Antibody replacements against a serine/threonine protein kinase

The antibody Fv covers a target surface made of strands bearing hydrophobic side chains, a patch of arginines, and loops that offer backbone groups for hydrogen bonding. The target is a serine/threonine protein kinase, possibly just one domain of it. All structures and binding outcomes here are computed predictions, not measurements.

Target sequence: MTKLTKNISRHEVECKCNGSFGVCHAKGIDIEAALIVQDACDHFAEKRGLERSIVLINSASRCAGYNDAPVSEGGAGGSKNSYHKTAMAIDHRIQGVSIKDLYDYYNKKYPNRLGLGYYPPNEEKGTRGFVHLDSRSRRARW

Starting antibody: VH: DVKLQESGGGLVQPGGSLKLSCAASGFTFSSYDMSWVRQTPEKRLEWVAYITSGGISTYYPDTVKGRFTISRDNAKNTLYLQMNSLKEDTAMYYCARVRFSRLVDDHMDVWGAGTTVTVSS VL: DIQMTQSPSSLSASLGGKVTITCKASQDIENYLAWYQHKPGKGPRLLIHYTSKLHPGIPSRFSGSGSGRDYSFSISNLEPEDIATYYCLQDYFGFTFGGGTKLEIK

A model of the two together, with the target as the first chain:
Amino acid sequence: MTKLTKNISRHEVECKCNGSFGVCHAKGIDIEAALIVQDACDHFAEKRGLERSIVLINSASRCAGYNDAPVSEGGAGGSKNSYHKTAMAIDHRIQGVSIKDLYDYYNKKYPNRLGLGYYPPNEEKGTRGFVHLDSRSRRARW
Amino acid sequence: DVKLQESGGGLVQPGGSLKLSCAASGFTFSSYDMSWVRQTPEKRLEWVAYITSGGISTYYPDTVKGRFTISRDNAKNTLYLQMNSLKEDTAMYYCARVRFSRLVDDHMDVWGAGTTVTVSS
Amino acid sequence: DIQMTQSPSSLSASLGGKVTITCKASQDIENYLAWYQHKPGKGPRLLIHYTSKLHPGIPSRFSGSGSGRDYSFSISNLEPEDIATYYCLQDYFGFTFGGGTKLEIK
């Protein structure tokens, strides 16, 4: 098993297109993005008295075809200018950590950089939320 | 209305392989994490696999890691469990939907009726 | 990683009575605990999640309590339909079930 960090495997950050949009070169991730997510994993493991966290990744690297194609056609339905397309973004959550607490951790630690998106769970349906994190040098929040 | 139906169980020799399926209906399958849980002949319940709604992250207990692979096809509303190198794996296998609470817990709120796997010489 | 010890392994009680089942975790699980009912030929049924939160449609005669490492589950006013095996589940880190408690009613 090839690990990028203690909690993140290479497989978990590769594009999920399965070749449906042609040859896919979206196989890696910006190491800084992975290390920032790993830092959160370490922080919350310590806070929760655990030897490690369980990070759950929804999406990371995306090839242009997969990113741009609508969900109805098996794509991600992403923004044309998405940092997922430049292998800099990781949509994720951590078991036992609220989406708000995860977002707040990054927002406090990196007040002047990163793209951070807050996507809360749907309480009525009982479905997951996630944090979008990308390693851009300027601040973006949503 | 919400329903899960397992299939693919049967008799298999030690060292053999078997692939289980779980058909989902009555809810937006692609929005939910899913799990496989088994009940042993001793009536213990054991979690055996977990997969995120998008199919990207999976995780397993050490007892099956490297031998079992969970996967999903969101276009077909179907969950799978590929089981290889079977040994002490005789059990009733259940698929379950994972529901998230804003209290931050994960709980398996809907289960199928199960499919039996028997590993015998 | 997290072990769950459920007690007792079996018990017998009278209709209309009350029973209590306990689960002890190997570490603090901060109320990340659920209770399930299992009957032969059916899938497990979620009763309680997050220690004390009744799942929709579950009668209030089922209850749960606890904190830290120590958790309890009770059934009041026992009915014939309560003949089943009951399991706790922790969801603090991964998932671990207790060993189960078989309930019989005289």

Antibody residues carry HC (heavy chain) or LC (light chain), and unprefixed residues belong to the target. Numbering is sequential along each chain.

1. Problem: Is the HC Y32R + HC I56G candidate predicted to bind worse than the starting antibody? Solution: No, better. In CDR-H1, HC R32 keeps the tyrosine's hydrogen bond to the target's K125 backbone and rests on G126 instead of T127. In CDR-H2, glycine gives up the isoleucine's packing against E12, K16, I57 and N58. The pose shifts, and HC T52 gains a hydrogen bond to the I57 backbone. Removing bulk may let CDR-H2 settle against that strand, though neither replacement is tested alone. Both carry forward.

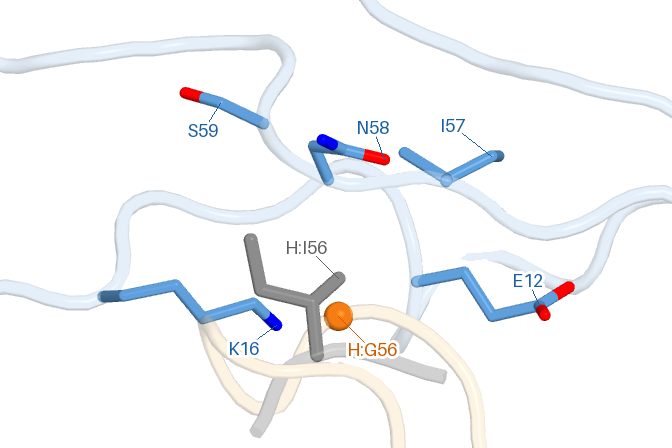
HC I56G is shown with target E12, K16, I57, N58 and S59, with the old side chain gray, the new one orange and target residues blue. Only one of the repeated predictions is pictured each time, with dashes for its possible hydrogen bonds; the description keeps to bonds found in a majority of the models.

2. Problem: State whether HC F100Q + HC V104G + LC G94L is favourable or unfavourable for predicted binding. Solution: Strongly unfavourable. In the best design so far, HC F100 lies against target T127 and R128 and shares a backbone hydrogen bond with G126, while HC V104 covers G96, V97 and S98. Both CDR-H3 footholds disappear, and the antibody binds in another orientation. LC L94 keeps the backbone bond to Q95 and adds contact with I54, but the set is discarded.

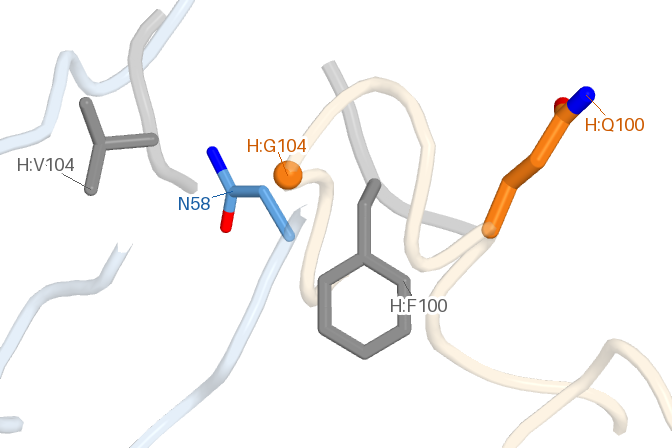
HC F100Q + HC V104G appears with target N58, with the old binder laid onto the new pose.

3. Problem: Can HC F100Q + LC G94L out-bind the best design so far in the prediction? Solution: No, it falls far short. The pose again changes: HC Q100 only grazes target L56, losing the phenylalanine's hold on G126 to R128, while LC L94 reaches I54. Keeping HC V104 therefore does not rescue this pair, whose individual effects remain unresolved.

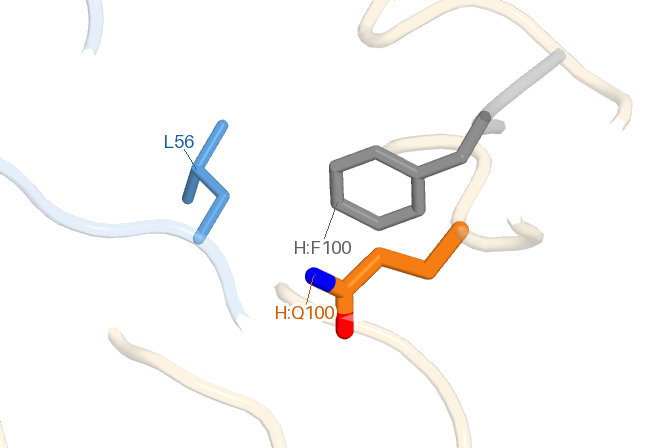
HC F100Q appears with target L56, with the old binder laid onto the new pose.

4. Problem: True or false: HC V104G + LC F95Y strengthens predicted binding. Solution: False; modelled binding gets much weaker. Beforehand, HC V104 sits against target G96 to S98, and LC F95 hardly reaches Q95. The candidate cannot be placed reliably, so its contacts are unknown. Glycine removes a packing surface and frees the backbone, which this version of the antibody may tolerate poorly.

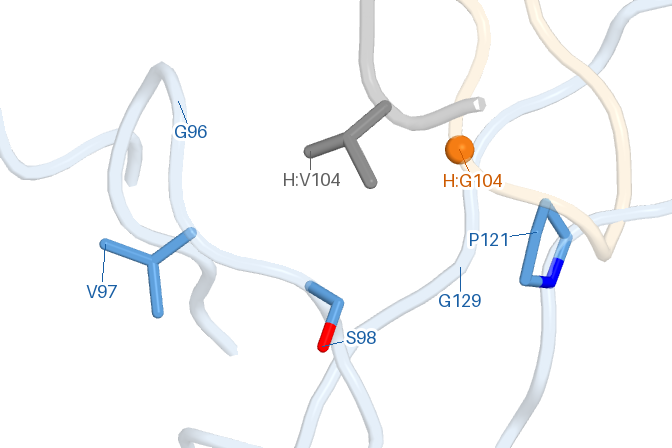
HC V104G is laid onto the earlier design's pose beside target G96, V97, S98, P121 and G129.

5. Problem: Does LC Y32I + LC Y92F sacrifice predicted binding strength? Solution: Yes, it does. LC Y32 hydrogen-bonds to the target's G96 backbone, and LC Y92 bonds to R48 while leaning on R48 and L50. Both replacements remove a hydroxyl. In the resulting, different pose, LC I32 meets R128, and LC F92 lies along G96 to S98 with a backbone bond to G96. The tyrosines may jointly help position the light chain.

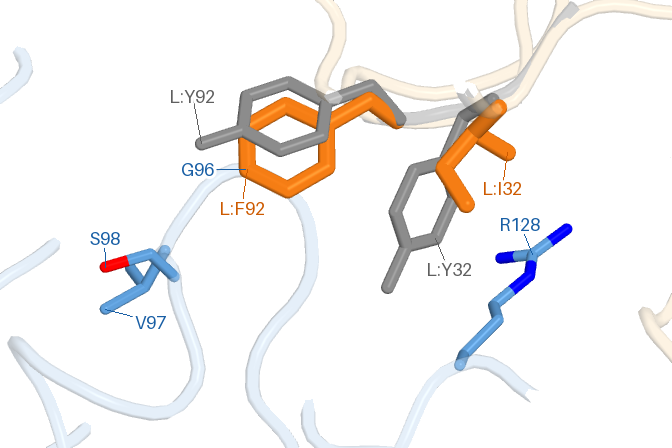
LC Y92F + LC Y32I appears with target G96, V97, S98 and R128, with the old binder laid onto the new pose.

6. Problem: Is LC D91T + LC G94L + LC F95Y expected to bind the target worse? Solution: Yes, far worse. In the best design so far, LC D91 and LC G94 hydrogen-bond to target Q95 through their backbones, with LC F95 at the margin. The candidate has no dependable pose. New side chains need not break backbone bonds, so the contacts do not explain the loss.

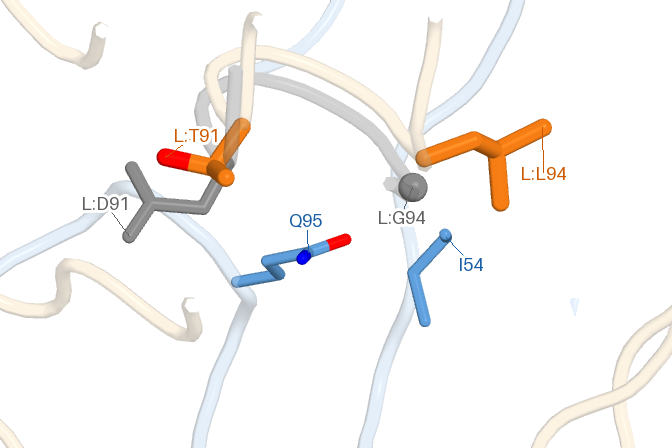
LC G94L + LC D91T is shown with target I54 and Q95.

7. Problem: State whether HC R102Y + LC F93Y is favourable or unfavourable for modelled binding. Solution: Very unfavourable. The backbone bond from HC R102 to target E123 is lost; the tyrosine instead lies on N58 and S59 and hydrogen-bonds to R62. LC Y93 leaves the phenylalanine's site on L50, R52 and I54 for R48 and G96. A hydroxyl may suit that largely hydrophobic site poorly, but either replacement could drive the reorientation.

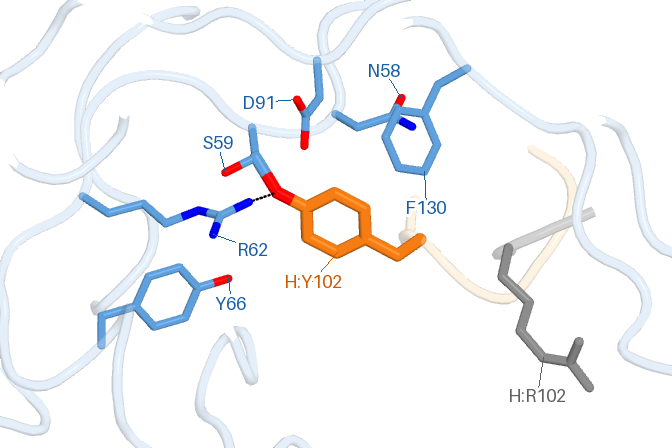
HC R102Y appears with target N58, S59, R62, Y66, D91 and F130, with the old binder laid onto the new pose.

8. Problem: Can HC D33E + HC T52N + HC R102K + LC F93I be expected to out-bind the best design so far? Solution: No, it falls short. Much survives: HC E33 keeps salt bridges to target R93 and R128, HC K102 the bond to E123, and HC N52 the bond to I57. However, asparagine loses the threonine's packing on L56, and LC I93 trades R52 for S53. LC Q27 gains a bond to the G49 backbone. A poorer fit is plausible, but no single cause stands out.

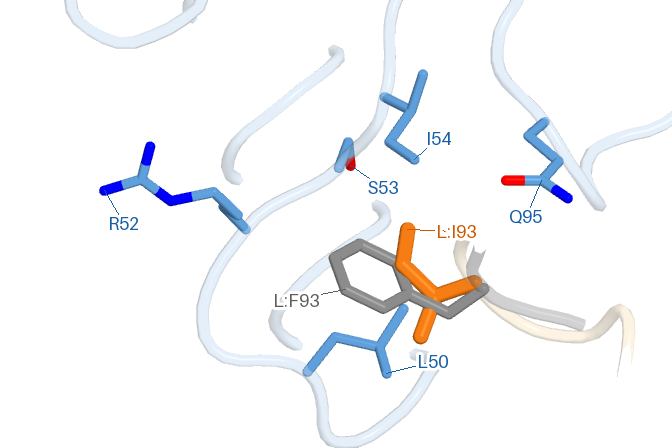
LC F93I is shown with target L50, R52, S53, I54 and Q95.

9. Problem: True or false: HC R32Y + LC D91T + LC G94L strengthens predicted binding. Solution: True, it improves greatly. The restored HC Y32 returns to target T127 and keeps the K125 bond. Both light-chain positions retain their backbone bonds to Q95, and leucine adds hydrophobic contact with I54. LC G94L also occurs in candidates 2, 3 and 6, so any benefit apparently depends on its company. All three carry forward, alongside HC I56G.

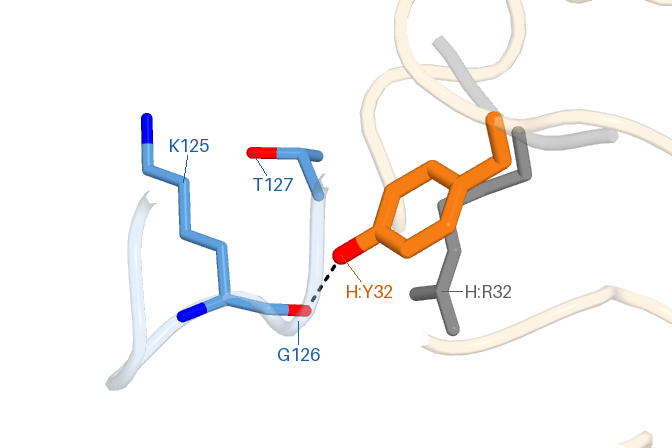
HC R32Y is shown with target K125, G126 and T127.

10. Problem: Does HC V104G + LC F95Y, made on this updated design, sacrifice binding strength? Solution: No, predicted strength is roughly preserved. Glycine relinquishes the packing on target G96 to S98, and LC Y95, like the phenylalanine, only brushes Q95. HC G54 gains a backbone bond to N58, while HC D33 loses its R93 salt bridge and HC G56 its backbone bond to I57. The contrast with candidate 4 suggests that the updated interface depends less on the valine. The pair is not adopted here.

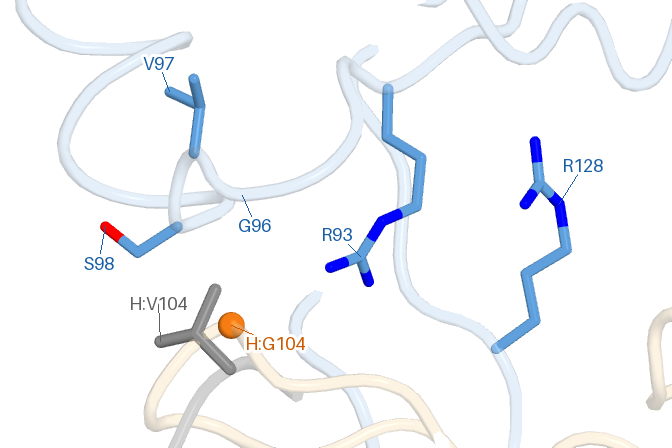
HC V104G is shown with target R93, G96, V97, S98 and R128.

11. Problem: Is HC G54L + HC F100Q + HC V104G + LC F95Y predicted to bind worse? Solution: No, better. HC L54 rests against target S59, where glycine offers little contact. HC Q100 keeps the P121 contact and G126 backbone bond, exchanges packing on R128 for R93, and adds a hydrogen bond to the G129 backbone that a phenyl ring cannot make. HC R102 gains P120 but loses its backbone bond to E123. HC G104 and LC Y95 scarcely contact the target and are neutral in candidate 10, which points to the other two replacements without separating them. All four carry forward.

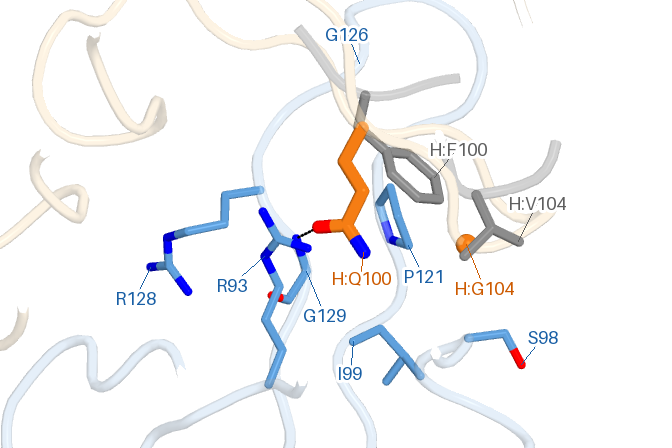
HC F100Q + HC V104G is shown with target R93, S98, I99, P121, G126, R128 and G129.

12. Problem: State whether HC G55Y + HC V98S is favourable or unfavourable for computed binding. Solution: Strongly unfavourable. Neither position makes much target contact before or after. The losses lie elsewhere: HC Y32 leaves T127, HC L54 leaves S59, and HC G56 loses a backbone bond to N58, although HC R102 regains its E123 bond. The glycine and valine may support loop shapes that place their neighbours.

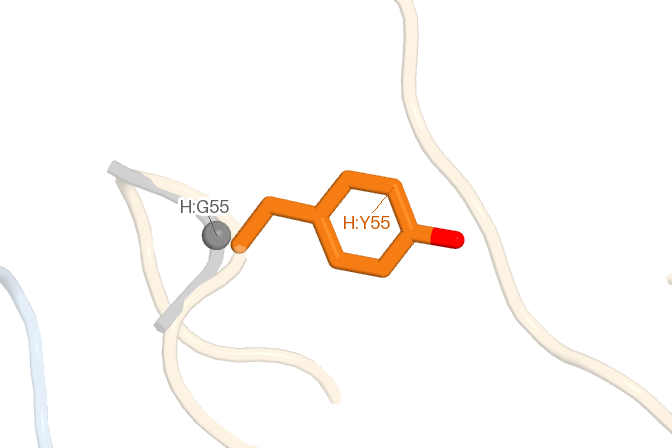
HC G55Y is shown with no target residue near enough to draw.

13. Problem: Can HC V98T + LC Y32T out-bind the best design so far in the prediction? Solution: No, it falls short. HC V98 only skims target G126, and threonine finds no lasting contact there. LC T32 loses the tyrosine's packing and hydrogen bond at G96, meeting R128 in a different pose. This echoes candidate 5, although a change in CDR-H3 shape could also contribute.

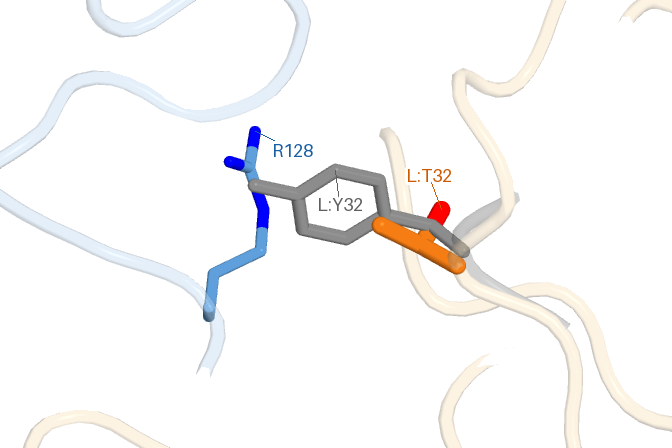
LC Y32T appears with target R128, with the old binder laid onto the new pose.

14. Problem: True or false: HC Y59H + LC Y32P + LC F93V + LC Y95R strengthens predicted binding. Solution: False; it is essentially unchanged. HC H59 keeps target I54 but loses V55 and L56, including the V55 backbone bond. LC P32 loses G96, LC V93 keeps L50 and I54 without R52, and LC R95 brings a positive charge near target R93. These apparent costs do not explain the tie, and the set is not kept.

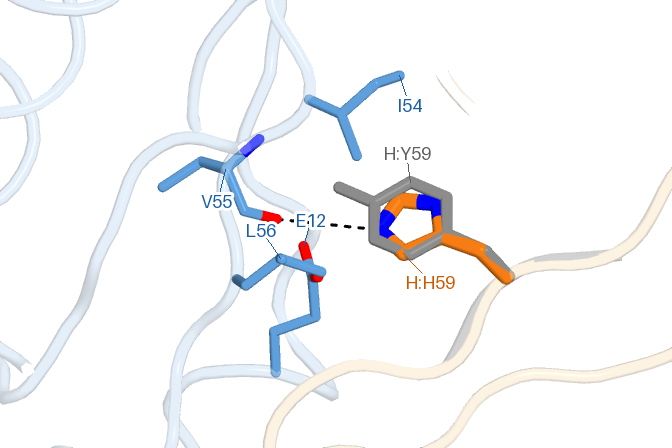
HC Y59H is shown with target E12, I54, V55 and L56.

The best design overall is candidate 11, which differs from the start by HC G54L + HC I56G + HC F100Q + HC V104G + LC D91T + LC G94L + LC F95Y. It has a confidently modelled interface and is predicted to bind far better than the starting antibody.

Final sequence: VH: DVKLQESGGGLVQPGGSLKLSCAASGFTFSSYDMSWVRQTPEKRLEWVAYITSLGGSTYYPDTVKGRFTISRDNAKNTLYLQMNSLKEDTAMYYCARVRQSRLGDDHMDVWGAGTTVTVSS VL: DIQMTQSPSSLSASLGGKVTITCKASQDIENYLAWYQHKPGKGPRLLIHYTSKLHPGIPSRFSGSGSGRDYSFSISNLEPEDIATYYCLQTYFLYTFGGGTKLEIK

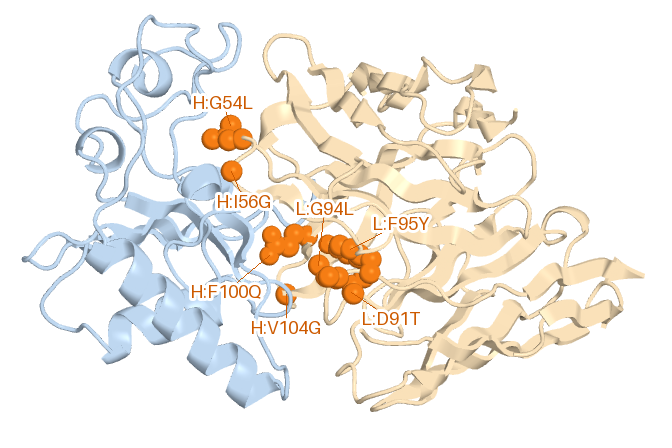
The whole final complex shows the target in pale blue, the binder in pale orange and side chains that differ from the start as orange spheres.

Along the target's I54 to S59 stretch, the predictions favour hydrophobic packing combined with backbone hydrogen bonds: leucines at HC 54 and LC 94, a small HC G56, and the contacts of HC Y50, HC T52 and HC S57. Target R93 pairs with acidic HC D33 and HC D106. The P120 to G129 loop suits hydrogen-bond donors, namely HC Y32, HC R99, HC Q100 and HC R102. CDR-L3 holds Q95 through its backbone, with LC Y92 on R48 and a nonpolar residue at LC 93 over L50 and I54.

The predictions disfavour bulk at HC 55 combined with a polar HC 98, and removing the LC 32 and LC 92 tyrosines together. These preferences come from grouped replacements and depend on context: HC Q100, HC G104 and LC L94 all belong to the best design, yet each also appears in much poorer candidates.